Researcher: Which surface does this minibinder cover, on a bacterial integrase core domain protein?

The target sequence is: MPGRVDIDERPEIVELKERFGDLEIDTIIGKNHKGAILTINDRATSRVWIRKLSGKEAIPVAKIAVWALRKVKNLIHTITADNGKEFAKHEEIAQKLEIKFYFCKPYHSWERGANENTNGLIRQYIPKGKDFSEVTNKQIKWIENKLNNRPRKRLGYLTPNEKFKQIINQNSVAFAS

The 63-residue starting design is: DEEDKLFKEMVKMAGRLKREYIKEGYSKEEVRDKMLDFAQAVLDDADDYSPKRIKMFEKAISQ

Structure prediction before any mutation:
Amino acid sequence: MPGRVDIDERPEIVELKERFGDLEIDTIIGKNHKGAILTINDRATSRVWIRKLSGKEAIPVAKIAVWALRKVKNLIHTITADNGKEFAKHEEIAQKLEIKFYFCKPYHSWERGANENTNGLIRQYIPKGKDFSEVTNKQIKWIENKLNNRPRKRLGYLTPNEKFKQIINQNSVAFAS
Amino acid sequence: DEEDKLFKEMVKMAGRLKREYIKEGYSKEEVRDKMLDFAQAVLDDADDYSPKRIKMFEKAISQ
């Protein structure tokens, strides 16, 4: 994949999960390889964006990712993905959002770690093997809102939206002192 | 204005995607379904869900 940058080059600050804007991007594939769901998760806040796609295709993935993240463009720093071909347009994503895009090592999936699995939470609403033609964009938006307002043990039972607000307010107070 | 500029780019991309899908040999119905999915994802996430924006996508998809 042209222009691929390995996760080993990702700054150590991303591992701390303290600042907003270090994102993970993935896709969930529908039954019979029909349809896909784009998922984007912030590492610090667990804030999530989910979008329905017709398939696991690089151009729609890139365009929808940029569109979904447009309102936080000035707050994001990095995006990390696995080695899926749907991320072949990663250089366009990086350029449009003015961020760095990293890839996990081959065969080192997301199965390690004790952190909440965003895809696992989505699967509580959209079980494995579901026909994505039966999932509407209204349902996708509803799930996104449920997850972003779901208290998380890792966040001291704050929701992702509350944690995001907390981080932003801390930055504002630091400037006002 | 920045969102409107980016929205117009998404509409332009819909037209390009349609031409690419036709070139790849997808059926007329498959192309229409793919384009409607793309347009709906953009429109549902837009700040301004207006008849003008809907018509822009309809024109891009129908051509």

Modeller: Two binder helices cover a target helix carrying K63, W67 and R70, along with a neighbouring strand and loop. All structures and binding effects here are computed, not measured. Each round mutates the reference, meaning the best design so far.

Researcher: Binder K34, in helix 2, touches target S54 and forms a salt bridge with E57. What does K34→D do?

Modeller: It is strongly disfavored by the calculation, and no reliable pose emerges. Reversing the charge probably turns attraction to target E57 into repulsion.

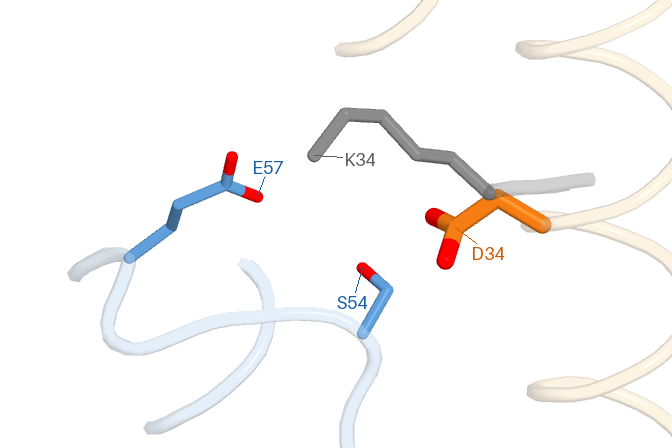
K34→D beside target S54 and E57, with the old side chain gray, the new one orange and target residues blue. Only one of the repeated predictions is pictured each time, with dashes for its possible hydrogen bonds; the text follows the consensus of the predictions, so the two can differ.

Researcher: Y49, in a binder loop, has no consistent target contact. What about Y49→N?

Modeller: The mutation is predicted to be neutral. Asparagine finds no steady partner either, so the reference stays.

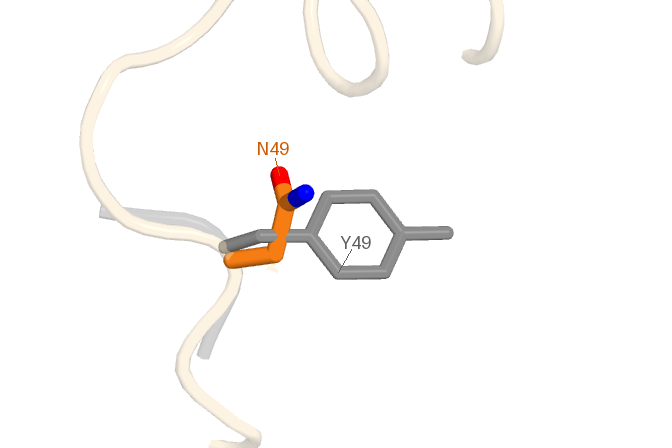
Y49→N, with no target residue near enough to draw.

Researcher: And K12→E, in binder helix 1, where lysine also lacks a steady contact?

Modeller: Computed binding is essentially unchanged. Glutamate does not engage the target either, which may be why this charge reversal is tolerated.

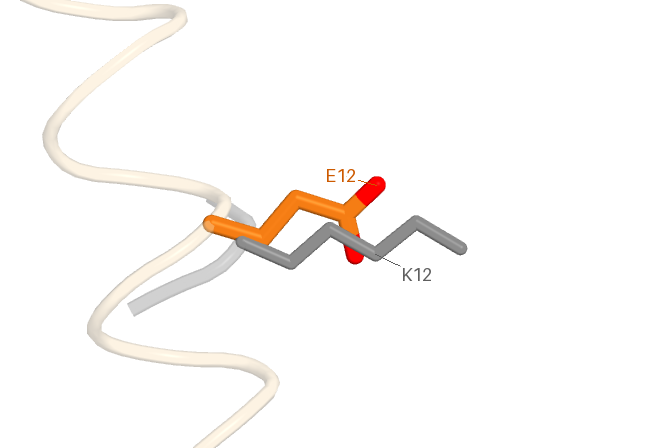
K12→E, with no target residue in drawing range.

Researcher: Binder E9 forms a salt bridge with target K96. How does E9→L fare?

Modeller: It comes out behind in the prediction, and its placement is uncertain. Leucine cannot pair with lysine's charge, which likely explains the loss.

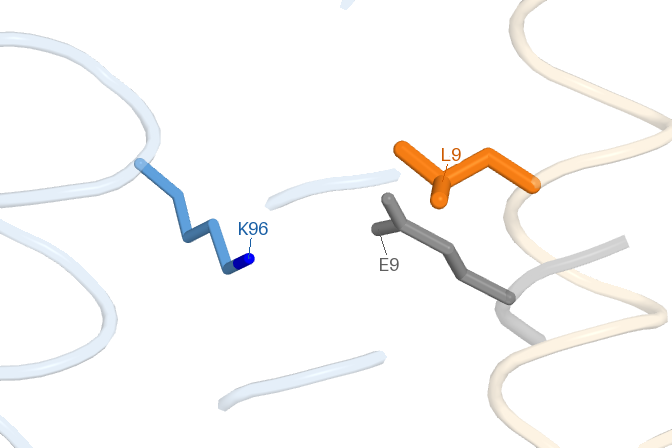
E9→L with target K96.

Researcher: Binder F7 rests against target W67. What follows from F7→E?

Modeller: Computed binding goes down sharply, leaving no dependable pose. Glutamate is presumably a poor substitute for a broad aromatic ring against tryptophan.

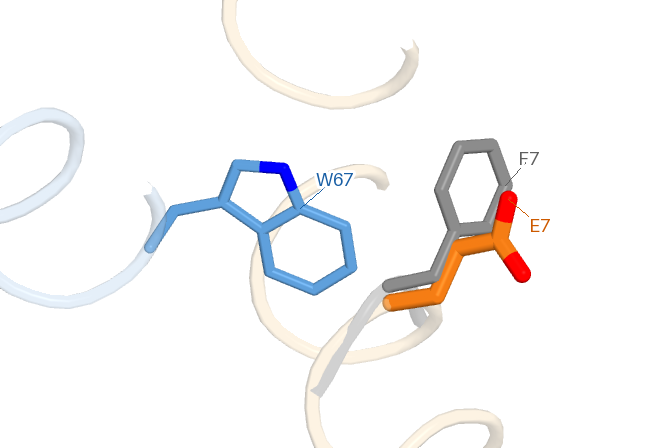
F7→E with target W67.

Researcher: M13, in binder helix 1, lies against target I59 and K63. What about M13→A?

Modeller: It is strongly favored by the calculation and becomes the reference. A13 touches only target K63. Elsewhere, binder D44 meets target N137, and binder R16 comes near the similarly charged K63. The contacts alone don't explain the gain, but a smaller side chain may let the helix sit more comfortably.

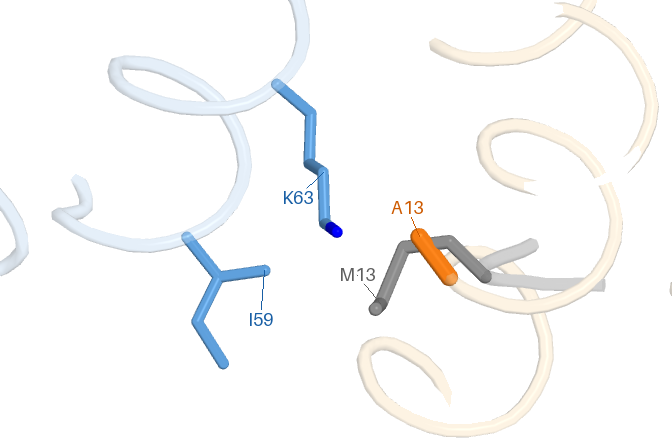
M13→A with target I59 and K63.

Researcher: F38, in binder helix 2, contacts target K63 and I64. What does F38→E do?

Modeller: It is expected to reduce affinity greatly, and the binder cannot be placed with confidence. The ring probably covers isoleucine and the hydrocarbon stem of lysine, where burying a carboxylate would be costly.

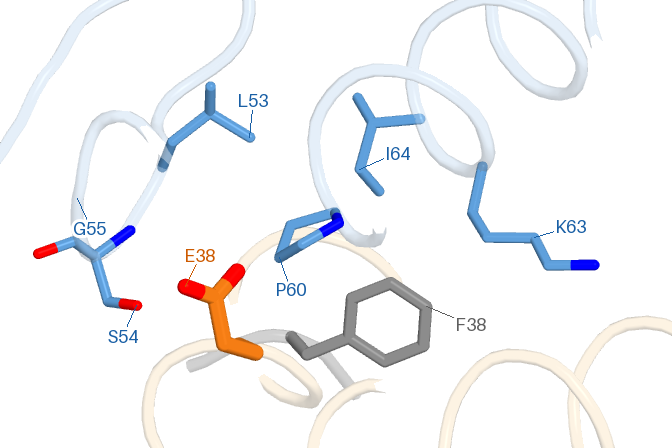
F38→E with target residues including P60, K63 and I64.

Researcher: Back at binder F7, against target W67, how does F7→V compare?

Modeller: It comes out far behind the reference in the prediction. Valine still reaches W67, but binder L6 loses target V66. Being hydrophobic seems insufficient here, and the size or flat face of the ring probably matters.

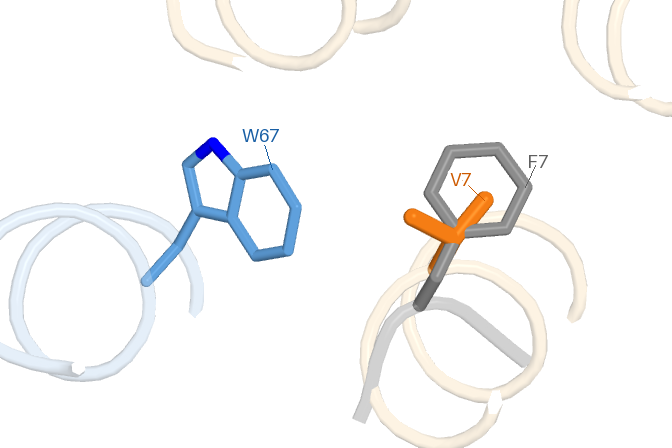
F7→V with target W67.

Researcher: Binder L6 sits against target V66, W67 and R70. What happens with L6→R?

Modeller: That is predicted to be highly deleterious, with no well-defined complex. Arginine likely spoils a nonpolar fit, and it also brings positive charge near target R70.

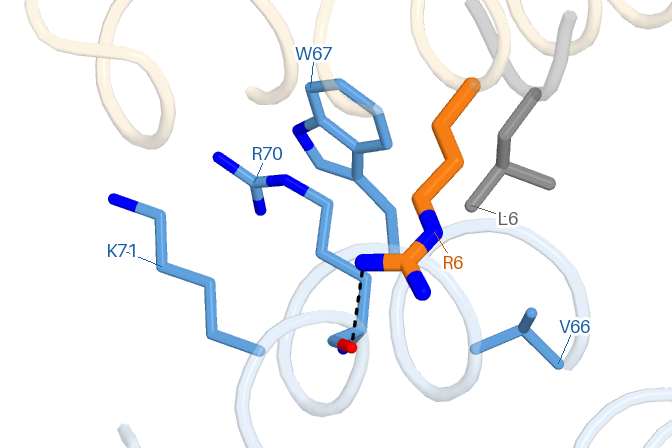
L6→R with target V66, W67, R70 and K71.

Researcher: Binder R16 is close to another positive residue, target K63. What about R16→Q?

Modeller: It comes out level in the prediction, so R16 stays. Glutamine removes the like-charge pairing but makes no lasting contact, suggesting that any repulsion costs little.

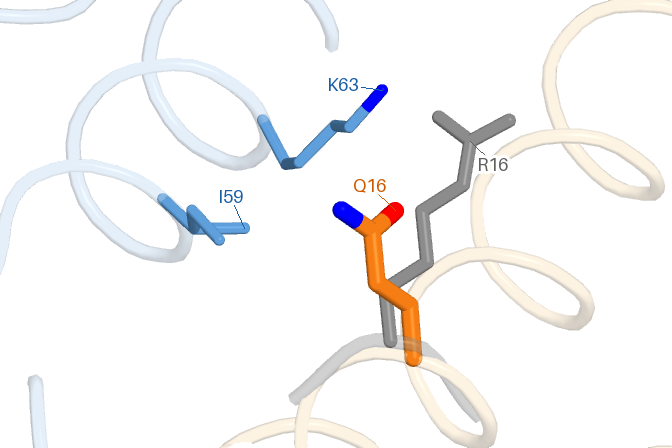
R16→Q with target I59 and K63.

Researcher: Binder A13 touches target K63. How does A13→W fare?

Modeller: Computed binding goes down steeply. Tryptophan still touches K63, while binder R16 is no longer near that lysine. With alanine ahead of both methionine and tryptophan, the likely reading is that bulk here keeps the helix from settling.

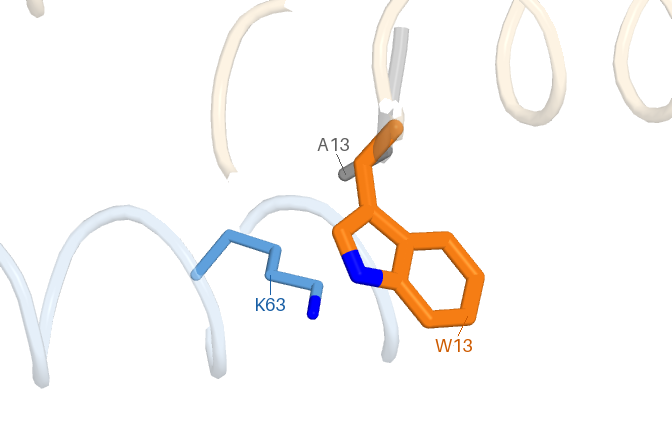
A13→W with target K63.

Researcher: A46, in a binder loop, only grazes target W67 and R70. What does A46→I do?

Modeller: It is predicted to be neutral and is not kept. Isoleucine leans on W67, and binder E2 gains a salt bridge with target K73. Meanwhile, binder D44 loses target N137 and binder R16 leaves target K63. These shifts may simply cancel.

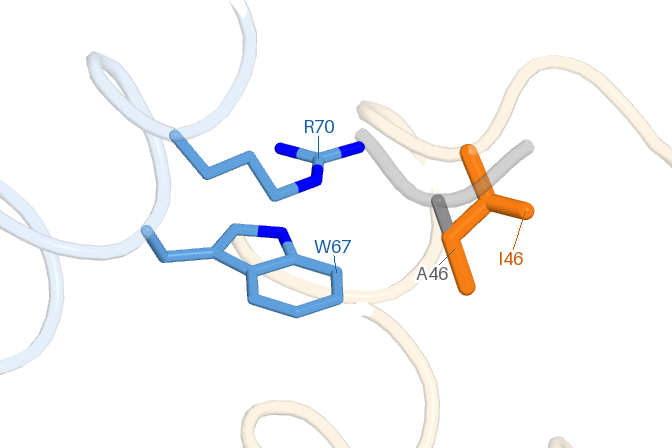
A46→I with target W67 and R70.

Researcher: E24, in binder helix 1, has no regular partner on the target. What about E24→K?

Modeller: It is disfavored by the calculation. Lysine has no regular partner either. Binder D47 loses its salt bridge with target K71, while binder E2, Q40 and D45 gain contacts with target K73, N137 and R51, respectively. These scattered changes offer no clear explanation.

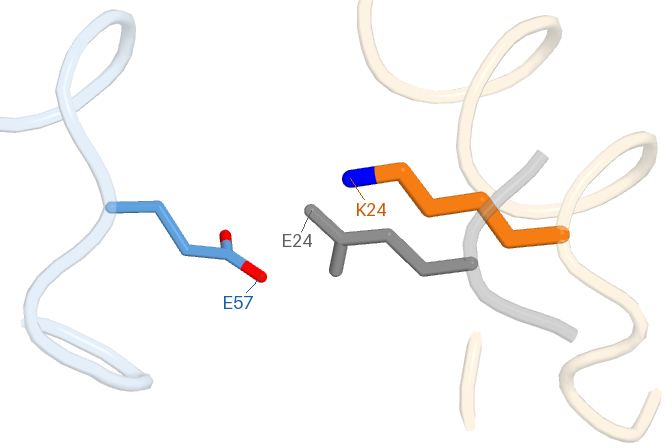
E24→K with target E57.

Researcher: D45, in binder helix 2, forms salt bridges with target R51, R70 and K141, touches W67 and has a backbone hydrogen bond with R70. What follows from D45→Q?

Modeller: A large drop in affinity is expected. Glutamine merely rests against R51, and a new salt bridge from binder E2 to target K73 does not compensate. This basic cluster appears to need a negative charge, which an amide cannot supply.

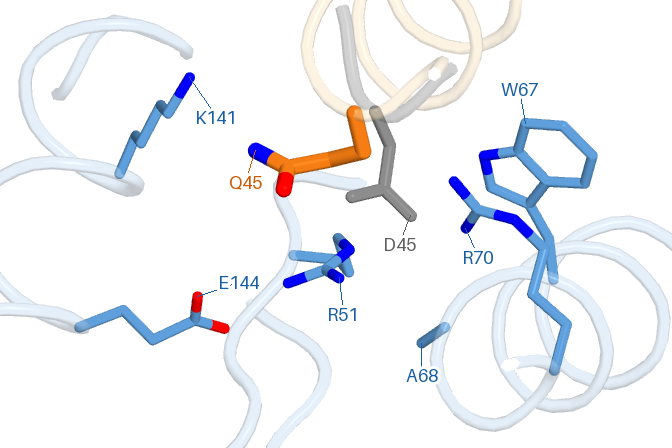
D45→Q with target residues including R51, W67, R70 and K141.

Researcher: Returning to binder L6, on target V66, W67 and R70, what does L6→E do?

Modeller: It falls far behind in the prediction. Of those contacts, glutamate keeps only W67. Since both charges fare badly here, the site probably depends on leucine's nonpolar packing.

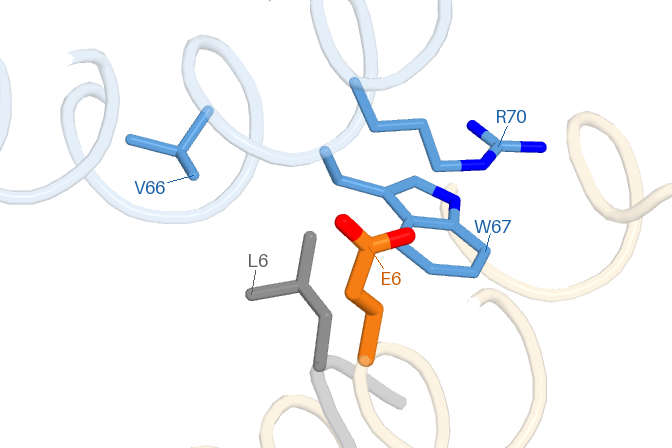
L6→E with target V66, W67 and R70.

Researcher: D37, in binder helix 2, just brushes target S54. How does D37→V fare?

Modeller: It is predicted to be beneficial and becomes the reference. Valine lies against target K52, L53 and S54, and binder D44 gains a backbone hydrogen bond with target K141. A branched nonpolar group probably covers this stretch of strand and loop better than aspartate, which prefers to stay hydrated.

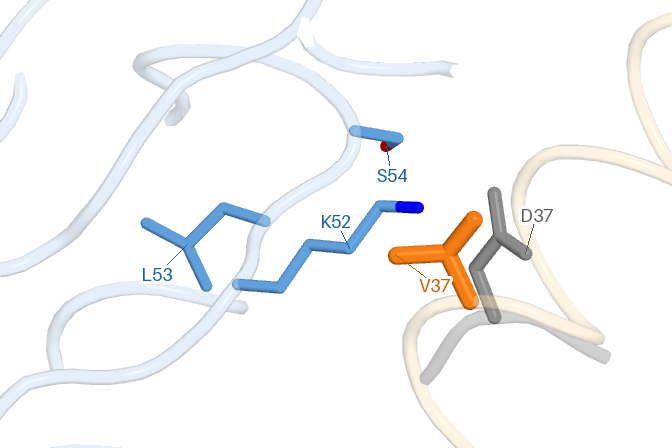
D37→V with target K52, L53 and S54.

Researcher: Which design is best overall?

Modeller: The one carrying M13→A and D37→V. It comes out far ahead of the start in the prediction, with a confidently modelled interface.

Its sequence is: DEEDKLFKEMVKAAGRLKREYIKEGYSKEEVRDKMLVFAQAVLDDADDYSPKRIKMFEKAISQ

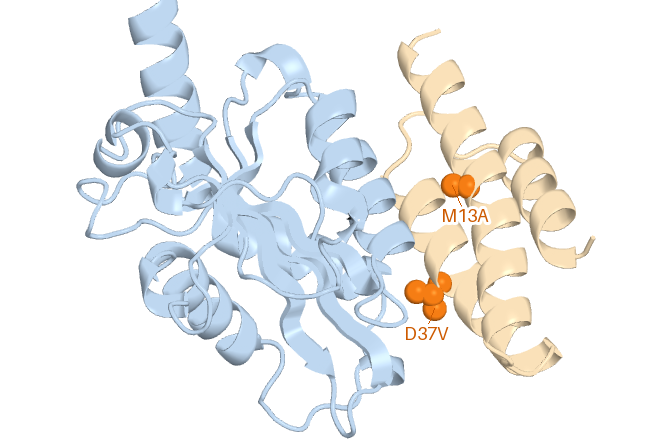
The whole final complex, with the target pale blue, the binder pale orange and side chains that differ from the start as orange spheres.

Researcher: What does this target want from a binder?

Modeller: The predictions favor a nonpolar centre bordered by matched charges. On the binder, that means leucine at 6 and an aromatic ring at 7 against target W67, and phenylalanine at 38 over target P60, K63 and I64. They also favor a small residue at 13, facing target K63, and a compact hydrophobic one at 37, against target K52 to S54. Around these, binder D45 suits target R51 and R70, binder E9 suits target K96, and binder K34 suits target E57.

The calculation disfavors charge at binder positions 6, 7 and 38, a smaller side chain at 7, bulk at 13, and neutralizing or reversing those paired charges. Positions without steady contacts are often tolerant, but lysine at 24 is predicted to weaken binding, so even they need checking.